# Mutational analysis of a nanobody designed against a phosphoesterase

The target was a phosphoesterase from Desulfurococcaceae.

Target sequence: MLIGVLSDTHDNVSATRSIVERMVEQGVELAIHLGDVVSPFTLRFMRDSARGLKFIILKGNNDGDVHLLSRISASYGWDYYSEPVFLEIGGRRMLALHGYGDIAATNKMVDALARSLDVDMVLYGHTHVARAEFLEGKLVFNPGEACGYITGRRSYGIVDTDTMKAKIVEAD

Starting nanobody, numbered sequentially: QLQLVESGGGLVQAGGSMRLSCAASGTLRVTLDGWHRQAPGKQRELVAKIVGDEPYYDDSVKGRFTISRDNTKNTVYLQMNSLKVEDTAVYYCAAYTFNGTFTYYWGQGTQVTVSS

In silico complex, binder last:
Amino acid sequence: MLIGVLSDTHDNVSATRSIVERMVEQGVELAIHLGDVVSPFTLRFMRDSARGLKFIILKGNNDGDVHLLSRISASYGWDYYSEPVFLEIGGRRMLALHGYGDIAATNKMVDALARSLDVDMVLYGHTHVARAEFLEGKLVFNPGEACGYITGRRSYGIVDTDTMKAKIVEAD
Amino acid sequence: QLQLVESGGGLVQAGGSMRLSCAASGTLRVTLDGWHRQAPGKQRELVAKIVGDEPYYDDSVKGRFTISRDNTKNTVYLQMNSLKVEDTAVYYCAAYTFNGTFTYYWGQGTQVTVSS
Repeated sequence: MLIGVLSDTHDNVSATRSIVERMVEQGVELAIHLGDVVSPFTLRFMRDSARGLKFIILKGNNDGDVHLLSRISASYGWDYYSEPVFLEIGGRRMLALHGYGDIAATNKMVDALARSLDVDMVLYGHTHVARAEFLEGKLVFNPGEACGYITGRRSYGIVDTDTMKAKIVEAD
Repeated sequence: QLQLVESGGGLVQAGGSMRLSCAASGTLRVTLDGWHRQAPGKQRELVAKIVGDEPYYDDSVKGRFTISRDNTKNTVYLQMNSLKVEDTAVYYCAAYTFNGTFTYYWGQGTQVTVSS
């Protein structure tokens, strides 16, 4: 199963729309937003470009109106969760989270979770730094930031659950 | 233990009609995520789904296919009219549930073959 992964859109509507359009064009069957959508306004532009693509959305630390984010997501047939969330998709067990604290603390927490949990992959955001590596046979994946405000680079992820191959895709 | 059971596939002449059904079996309540298809050598694509009471159709099937749901039977249907050779694919039903874990399910698929 082909999964799109994005995070940290931070109300960059133009970048978010472009990424969702590219995911649809690439044949993504399910998308995961790992948090920091920020405002409910961004969800409407995601919906416009999704062409029926289902989203699973995690709360990030900058998501203020969680009630409205959750209600609007539900009206689109999407799901909005507090982190962390366990997922089973395409026969793969996943942990999805946003992250906490600084980059180093988040990466240490993610590494510990990947080592100790019975999962095939850990998906996270928050750090704005793209990461795709195997840690003790488990995929540890961060799509980077969709917004480009922190690093100057916009990215998202594509994960193939059949092969466990993952790619960071740079967005324009 | 959840299973998605697809039925109604087979061989049909171009311009003909076919009705697919998908029923969820088991004790767990699921949300049906509609119909997808995979043609030989192509990626699986969304065909139709229902969000609340509103149907969505891919542009390639709009006006020819109709999705419907029977909530009393936990079943979704795909009525396919004016079938084209390009509609030849394996058609998959999809569903999801949340019970501490989000789980996404595929059916085994049903073959639809449209002959010219």

All structures and effects on binding came from computational prediction and should be read as plausible estimates, not measurements.

## Trial 1. Position 103

Tryptophan in place of the binder's Thr103 was flagged as probably binding far more loosely than the parent, here the starting design. This CDR3 threonine had rested against target Glu88, whereas the variant could not be placed reliably. A rigid, bulky indole may have been a poor partner for the carboxylate.

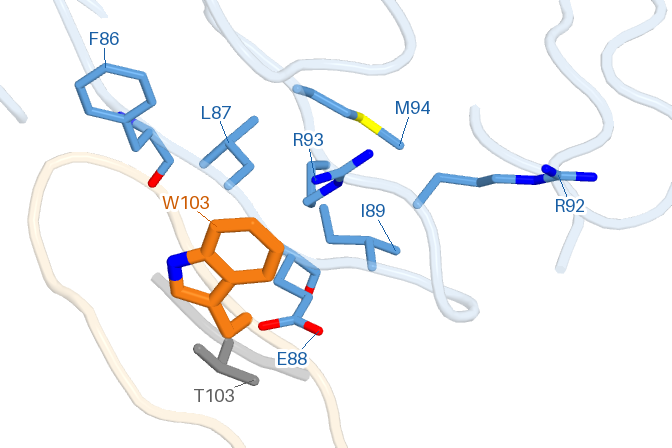
Tryptophan (orange) in place of Thr103 (gray), overlaid on the parent's pose near target Leu87, Glu88 and Ile89 (blue). In every panel, a dashed line is a polar contact in that particular model; only those that persist from model to model count as bonds in the text.

## Trial 2. Position 96

The mutation to leucine in place of Tyr96 was predicted to hurt binding severely. The CDR3 tyrosine had lain against target Lys54 and hydrogen-bonded to it. Leucine lacks both ring and hydroxyl, which may explain why no dependable complex emerged.

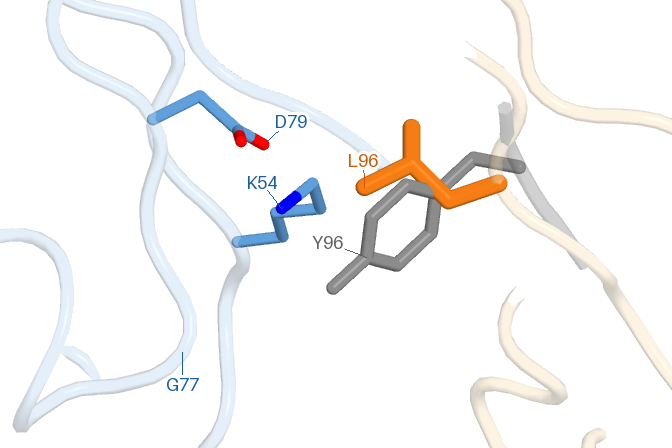
Leucine in place of Tyr96, overlaid on the parent's pose near target Lys54, Gly77 and Asp79.

## Trial 3. Position 96

Introduced into the binder, glutamine in place of Tyr96 gave a badly compromised predicted affinity. The binding mode became uncertain even though glutamine can form hydrogen bonds. Engaging target Lys54 therefore seemed to require tyrosine's reach or aromatic surface.

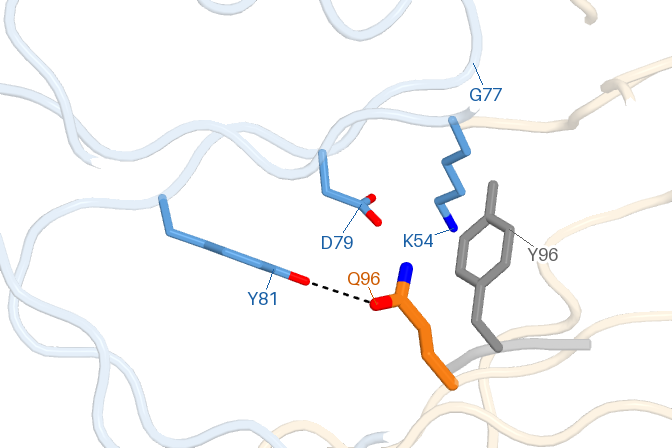
Glutamine in place of Tyr96, with target Lys54, Asp79 and Tyr81.

## Trial 4. Positions 103 and 104

The binder was modified with valine in place of Thr103 and glutamate in place of Tyr104, and its computed affinity fell sharply. In the parent, Thr103 touched target Glu88, while Tyr104 covered target Met1 and shared a backbone hydrogen bond with Glu88. The variant had no reliable placement. A negative charge near Glu88 may have been unfavorable, but the two mutations were not separated.

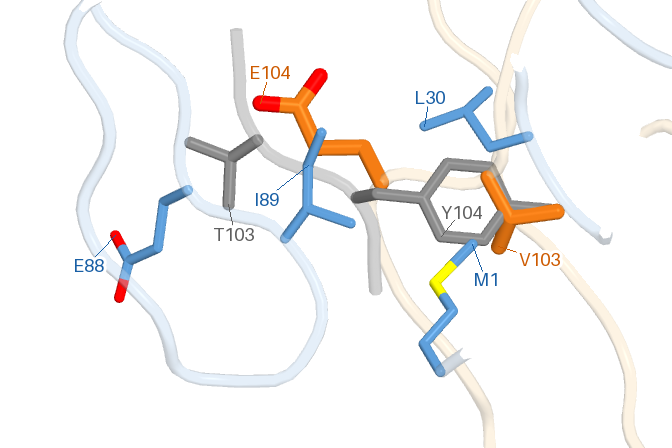
Valine in place of Thr103 and glutamate in place of Tyr104, overlaid on the parent's pose near target Met1 and Glu88.

## Trial 5. Position 104

Phenylalanine in place of Tyr104 greatly weakened predicted binding. No trustworthy complex was obtained, although phenylalanine could in principle preserve both the packing on target Met1 and the backbone bond to target Glu88. The contacts did not explain the cost of removing the hydroxyl.

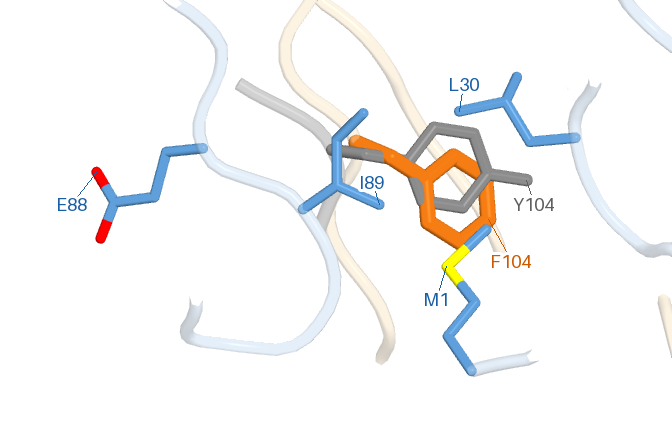
Phenylalanine in place of Tyr104, overlaid on the parent's pose near target Met1, Leu30 and Glu88.

## Trial 6. Positions 51 and 55

Glutamine in place of Val51, with threonine in place of Pro55, was predicted to bind far more loosely than the parent. Within CDR2, Val51 had touched target Tyr76, and Pro55 had made no lasting contact. The variant's position was unresolved. Either crowding by the longer glutamine or loss of proline's rigidity could have been responsible.

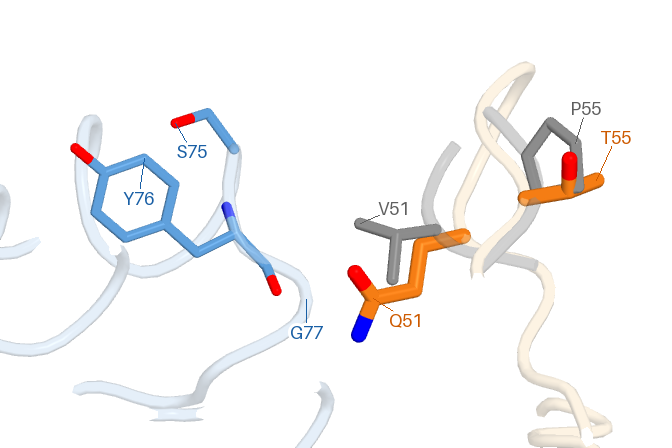
Glutamine in place of Val51 and threonine in place of Pro55, overlaid on the parent's pose near target Ser75, Tyr76 and Gly77.

## Trial 7. Position 49

The mutation to tyrosine in place of Lys49 hurt modelled binding severely. The CDR2 lysine had lain against target Gly52 and hydrogen-bonded to its backbone. Tyrosine yielded no convincing complex, perhaps because a stiff ring could not follow the path of the flexible lysine.

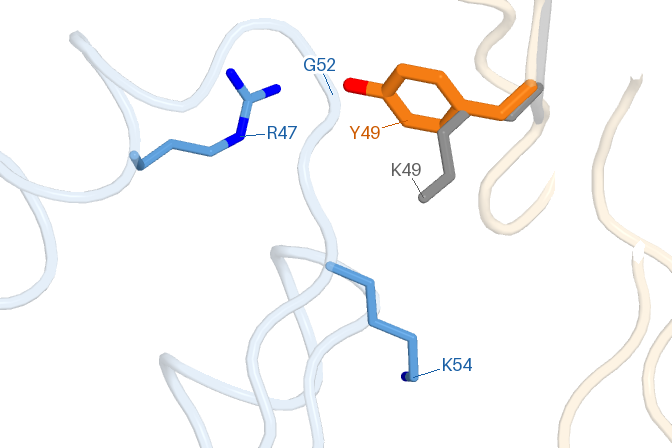
Tyrosine in place of Lys49, overlaid on the parent's pose near target Arg47, Gly52 and Lys54.

## Trial 8. Position 49

With phenylalanine in place of Lys49, the expected affinity was heavily compromised. The binder again lacked a well-defined position. This side chain cannot hydrogen-bond to target Gly52, and the two aromatic variants together suggested a need for a slender, charged donor.

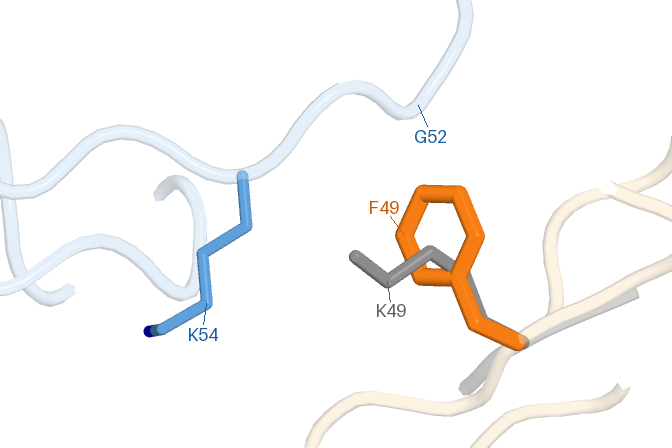
Phenylalanine in place of Lys49, overlaid on the parent's pose near target Gly52 and Lys54.

## Trial 9. Position 102

The binder received arginine in place of Phe102, and its predicted affinity fell steeply. The CDR3 phenylalanine had nestled among target Lys54, Ile56, Tyr81, Leu87 and Ile89, while its backbone paired with target Phe86 and Glu88. Arginine gave no reliable arrangement, probably because this largely hydrophobic pocket could not accommodate a charge.

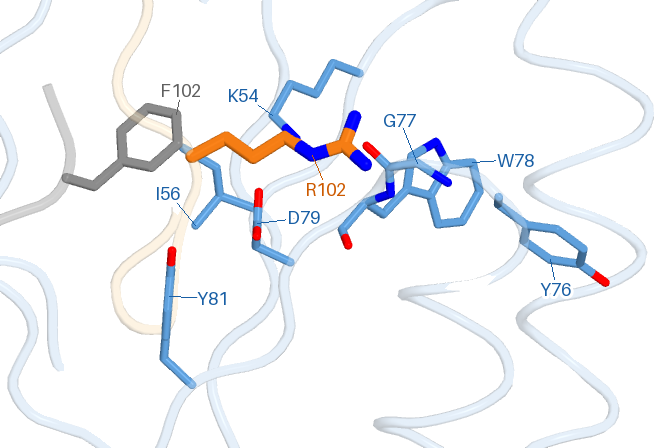
Arginine in place of Phe102, overlaid on the parent's pose near target Lys54, Ile56 and Tyr81.

## Trial 10. Position 103

Arginine in place of Thr103 improved predicted binding. It kept threonine's packing against target Glu88 and added a salt bridge to it. Given the tryptophan result, complementary charge on a flexible chain seemed more useful than bulk. This variant became the parent.

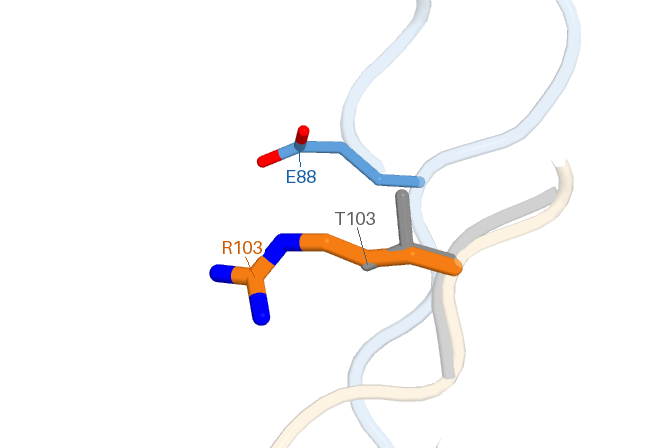
Arginine in place of Thr103, with target Glu88.

## Trial 11. Position 101

Glycine in place of Thr101 was predicted to bind far more loosely than the new parent. Threonine had packed along target Phe86, Leu87 and Glu88, whereas glycine only grazed target Val85 and Phe86. Contacts also rearranged elsewhere: binder Phe98 gained packing on target Asp79, but framework residues Arg44 and Leu46 lost theirs on target Glu29 and Gly52. Removing the side chain may have both reduced the fit and loosened CDR3.

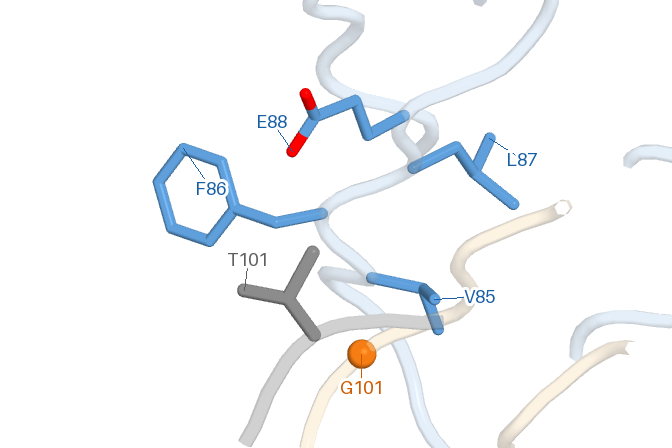
Glycine in place of Thr101, with target Val85 through Glu88.

## Trial 12. Positions 28 and 31

The double mutation, glycine in place of Leu28 and asparagine in place of Thr31, helped computed binding. Neither CDR1 position made a persistent target contact before or after, although binder Asp33 newly touched target Lys54. The benefit may have come indirectly through loop shape and could not be assigned to either mutation. Both were carried forward.

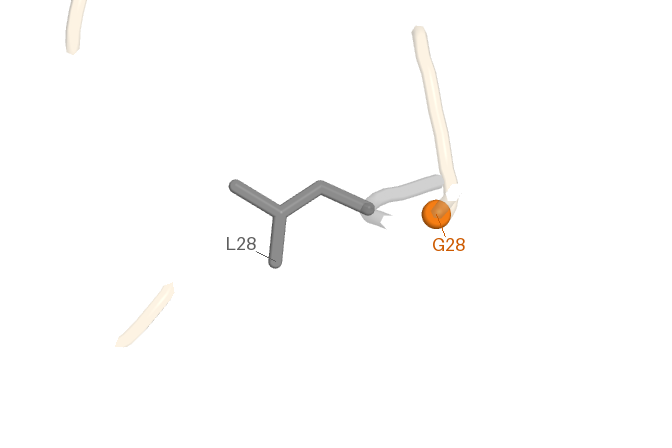
Glycine in place of Leu28, with no target residue close enough to be drawn.

## Trial 13. Position 51

Introduced into this parent, alanine in place of Val51 gave an improved predicted affinity. The side chain's contact moved from target Tyr76 to Gly77. Binder Asp53 gained packing and a backbone hydrogen bond with target Ser75, while binder Asp33 left target Lys54. The smaller residue probably let CDR2 settle closer, and it was retained.

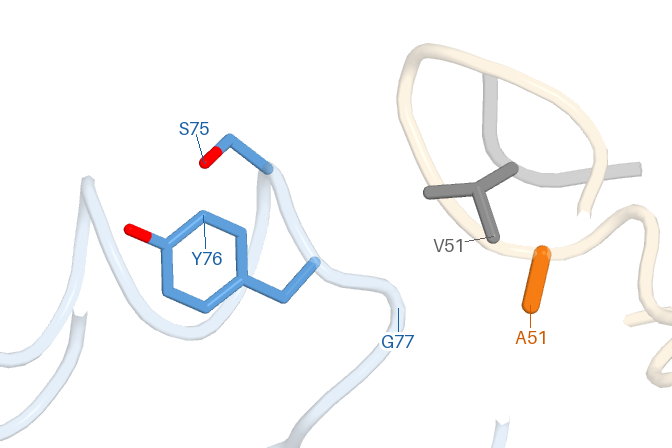
Alanine in place of Val51, with target Ser75, Tyr76 and Gly77.

## Trial 14. Positions 51 and 98

The binder was modified with asparagine in place of Ala51 and valine in place of Phe98, and its modelled affinity held roughly steady. Asparagine stayed against target Gly77 and added a hydrogen bond to its backbone, while valine preserved the CDR3 contact with target Tyr81. Binder Tyr96 gained packing and a hydrogen bond with target Asp79, but binder Thr101 lost contact with target Glu88. Gains and losses may have cancelled, and the parent was kept.

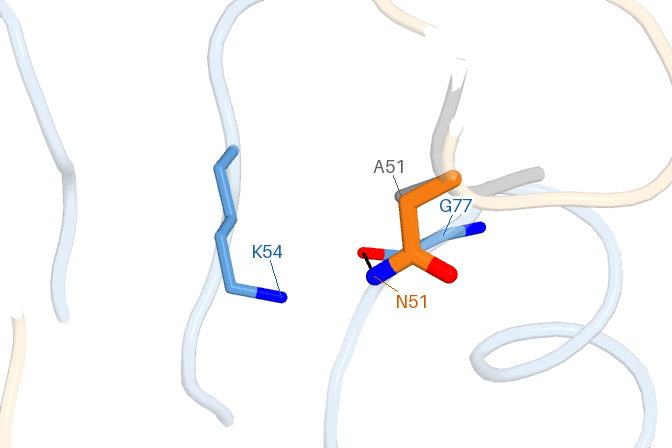
Asparagine in place of Ala51, with target Lys54 and Gly77.

## Trial 15. Positions 53 and 101

Glycine in place of Asp53, together with aspartate in place of Thr101, greatly weakened predicted binding. The parent's Asp53 had bonded to the backbone of target Ser75, and its Thr101 had lain along target Phe86 through Glu88. The variant could not be positioned with confidence. A more flexible CDR2, an acid near target Glu88, or both may have contributed.

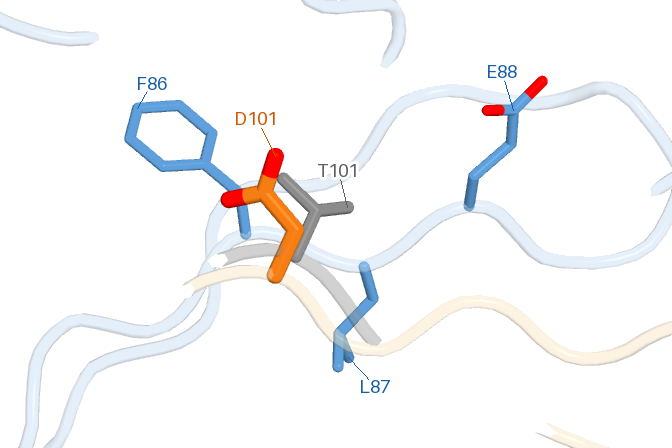
Aspartate in place of Thr101, with target Phe86, Leu87 and Glu88.

## Trial 16. Position 102

Isoleucine in place of Phe102 was expected to bind far more loosely than the parent. It kept the backbone pairing and the contacts with target Tyr81 and Leu87, and reached target Val85, but lost target Leu30, Lys54, Ile56 and Ile89. The binder shifted, and its Lys49 and Asp53 lost their hydrogen bonds to target Gly52 and Ser75. Hydrophobicity without the ring's size and shape appeared insufficient.

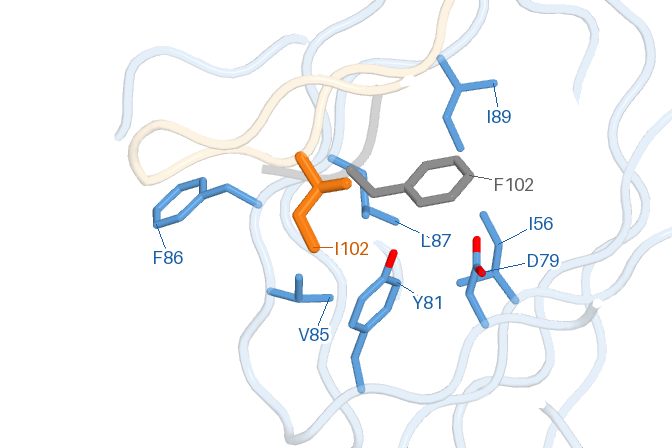
Isoleucine in place of Phe102, with target Ile56, Tyr81, Val85, Leu87 and Ile89.

## Final design and target preferences

The best design came from trial 13 and was predicted to bind far better than the start. It carried glycine in place of Leu28, asparagine in place of Thr31, alanine in place of Val51 and arginine in place of Thr103.

Final sequence: QLQLVESGGGLVQAGGSMRLSCAASGTGRVNLDGWHRQAPGKQRELVAKIAGDEPYYDDSVKGRFTISRDNTKNTVYLQMNSLKVEDTAVYYCAAYTFNGTFRYYWGQGTQVTVSS

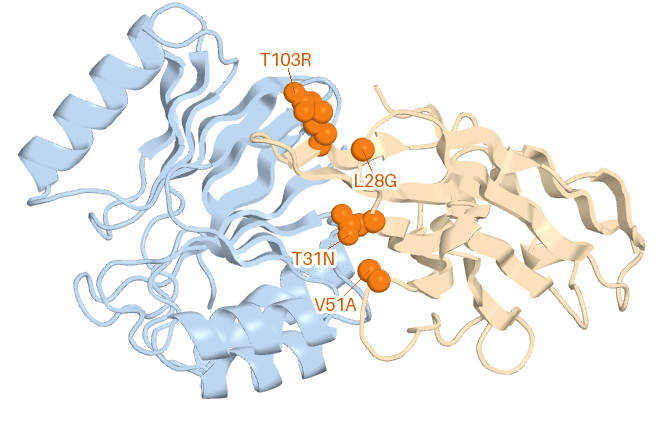
The final complex, with the target pale blue, the binder pale orange and the mutated side chains as orange spheres.

The predictions favored a CDR3 whose backbone paired with the target strand at Phe86 and Glu88. Along it, the preferred binder residues were threonine at 101, phenylalanine at 102 to fill the hydrophobic pocket, arginine at 103 opposite target Glu88, and tyrosine at 104 against target Met1 and Leu30. Binder Tyr96 and Lys49 were favored as hydrogen-bond partners for target Lys54 and Gly52, as was a small residue at 51 that let binder Asp53 reach target Ser75. The paired CDR1 mutations helped without steady contact. Salt bridges from binder Arg44 and Asp59 to target Glu29 and Arg51 were present, but those positions were not varied.

The predictions disfavored arginine or isoleucine at 102, glycine at 101, tryptophan at 103, aromatic rings at 49, and every replacement tried for Tyr96 or Tyr104. Acidic residues near target Glu88 also appeared best avoided, although they were tested only in double mutants.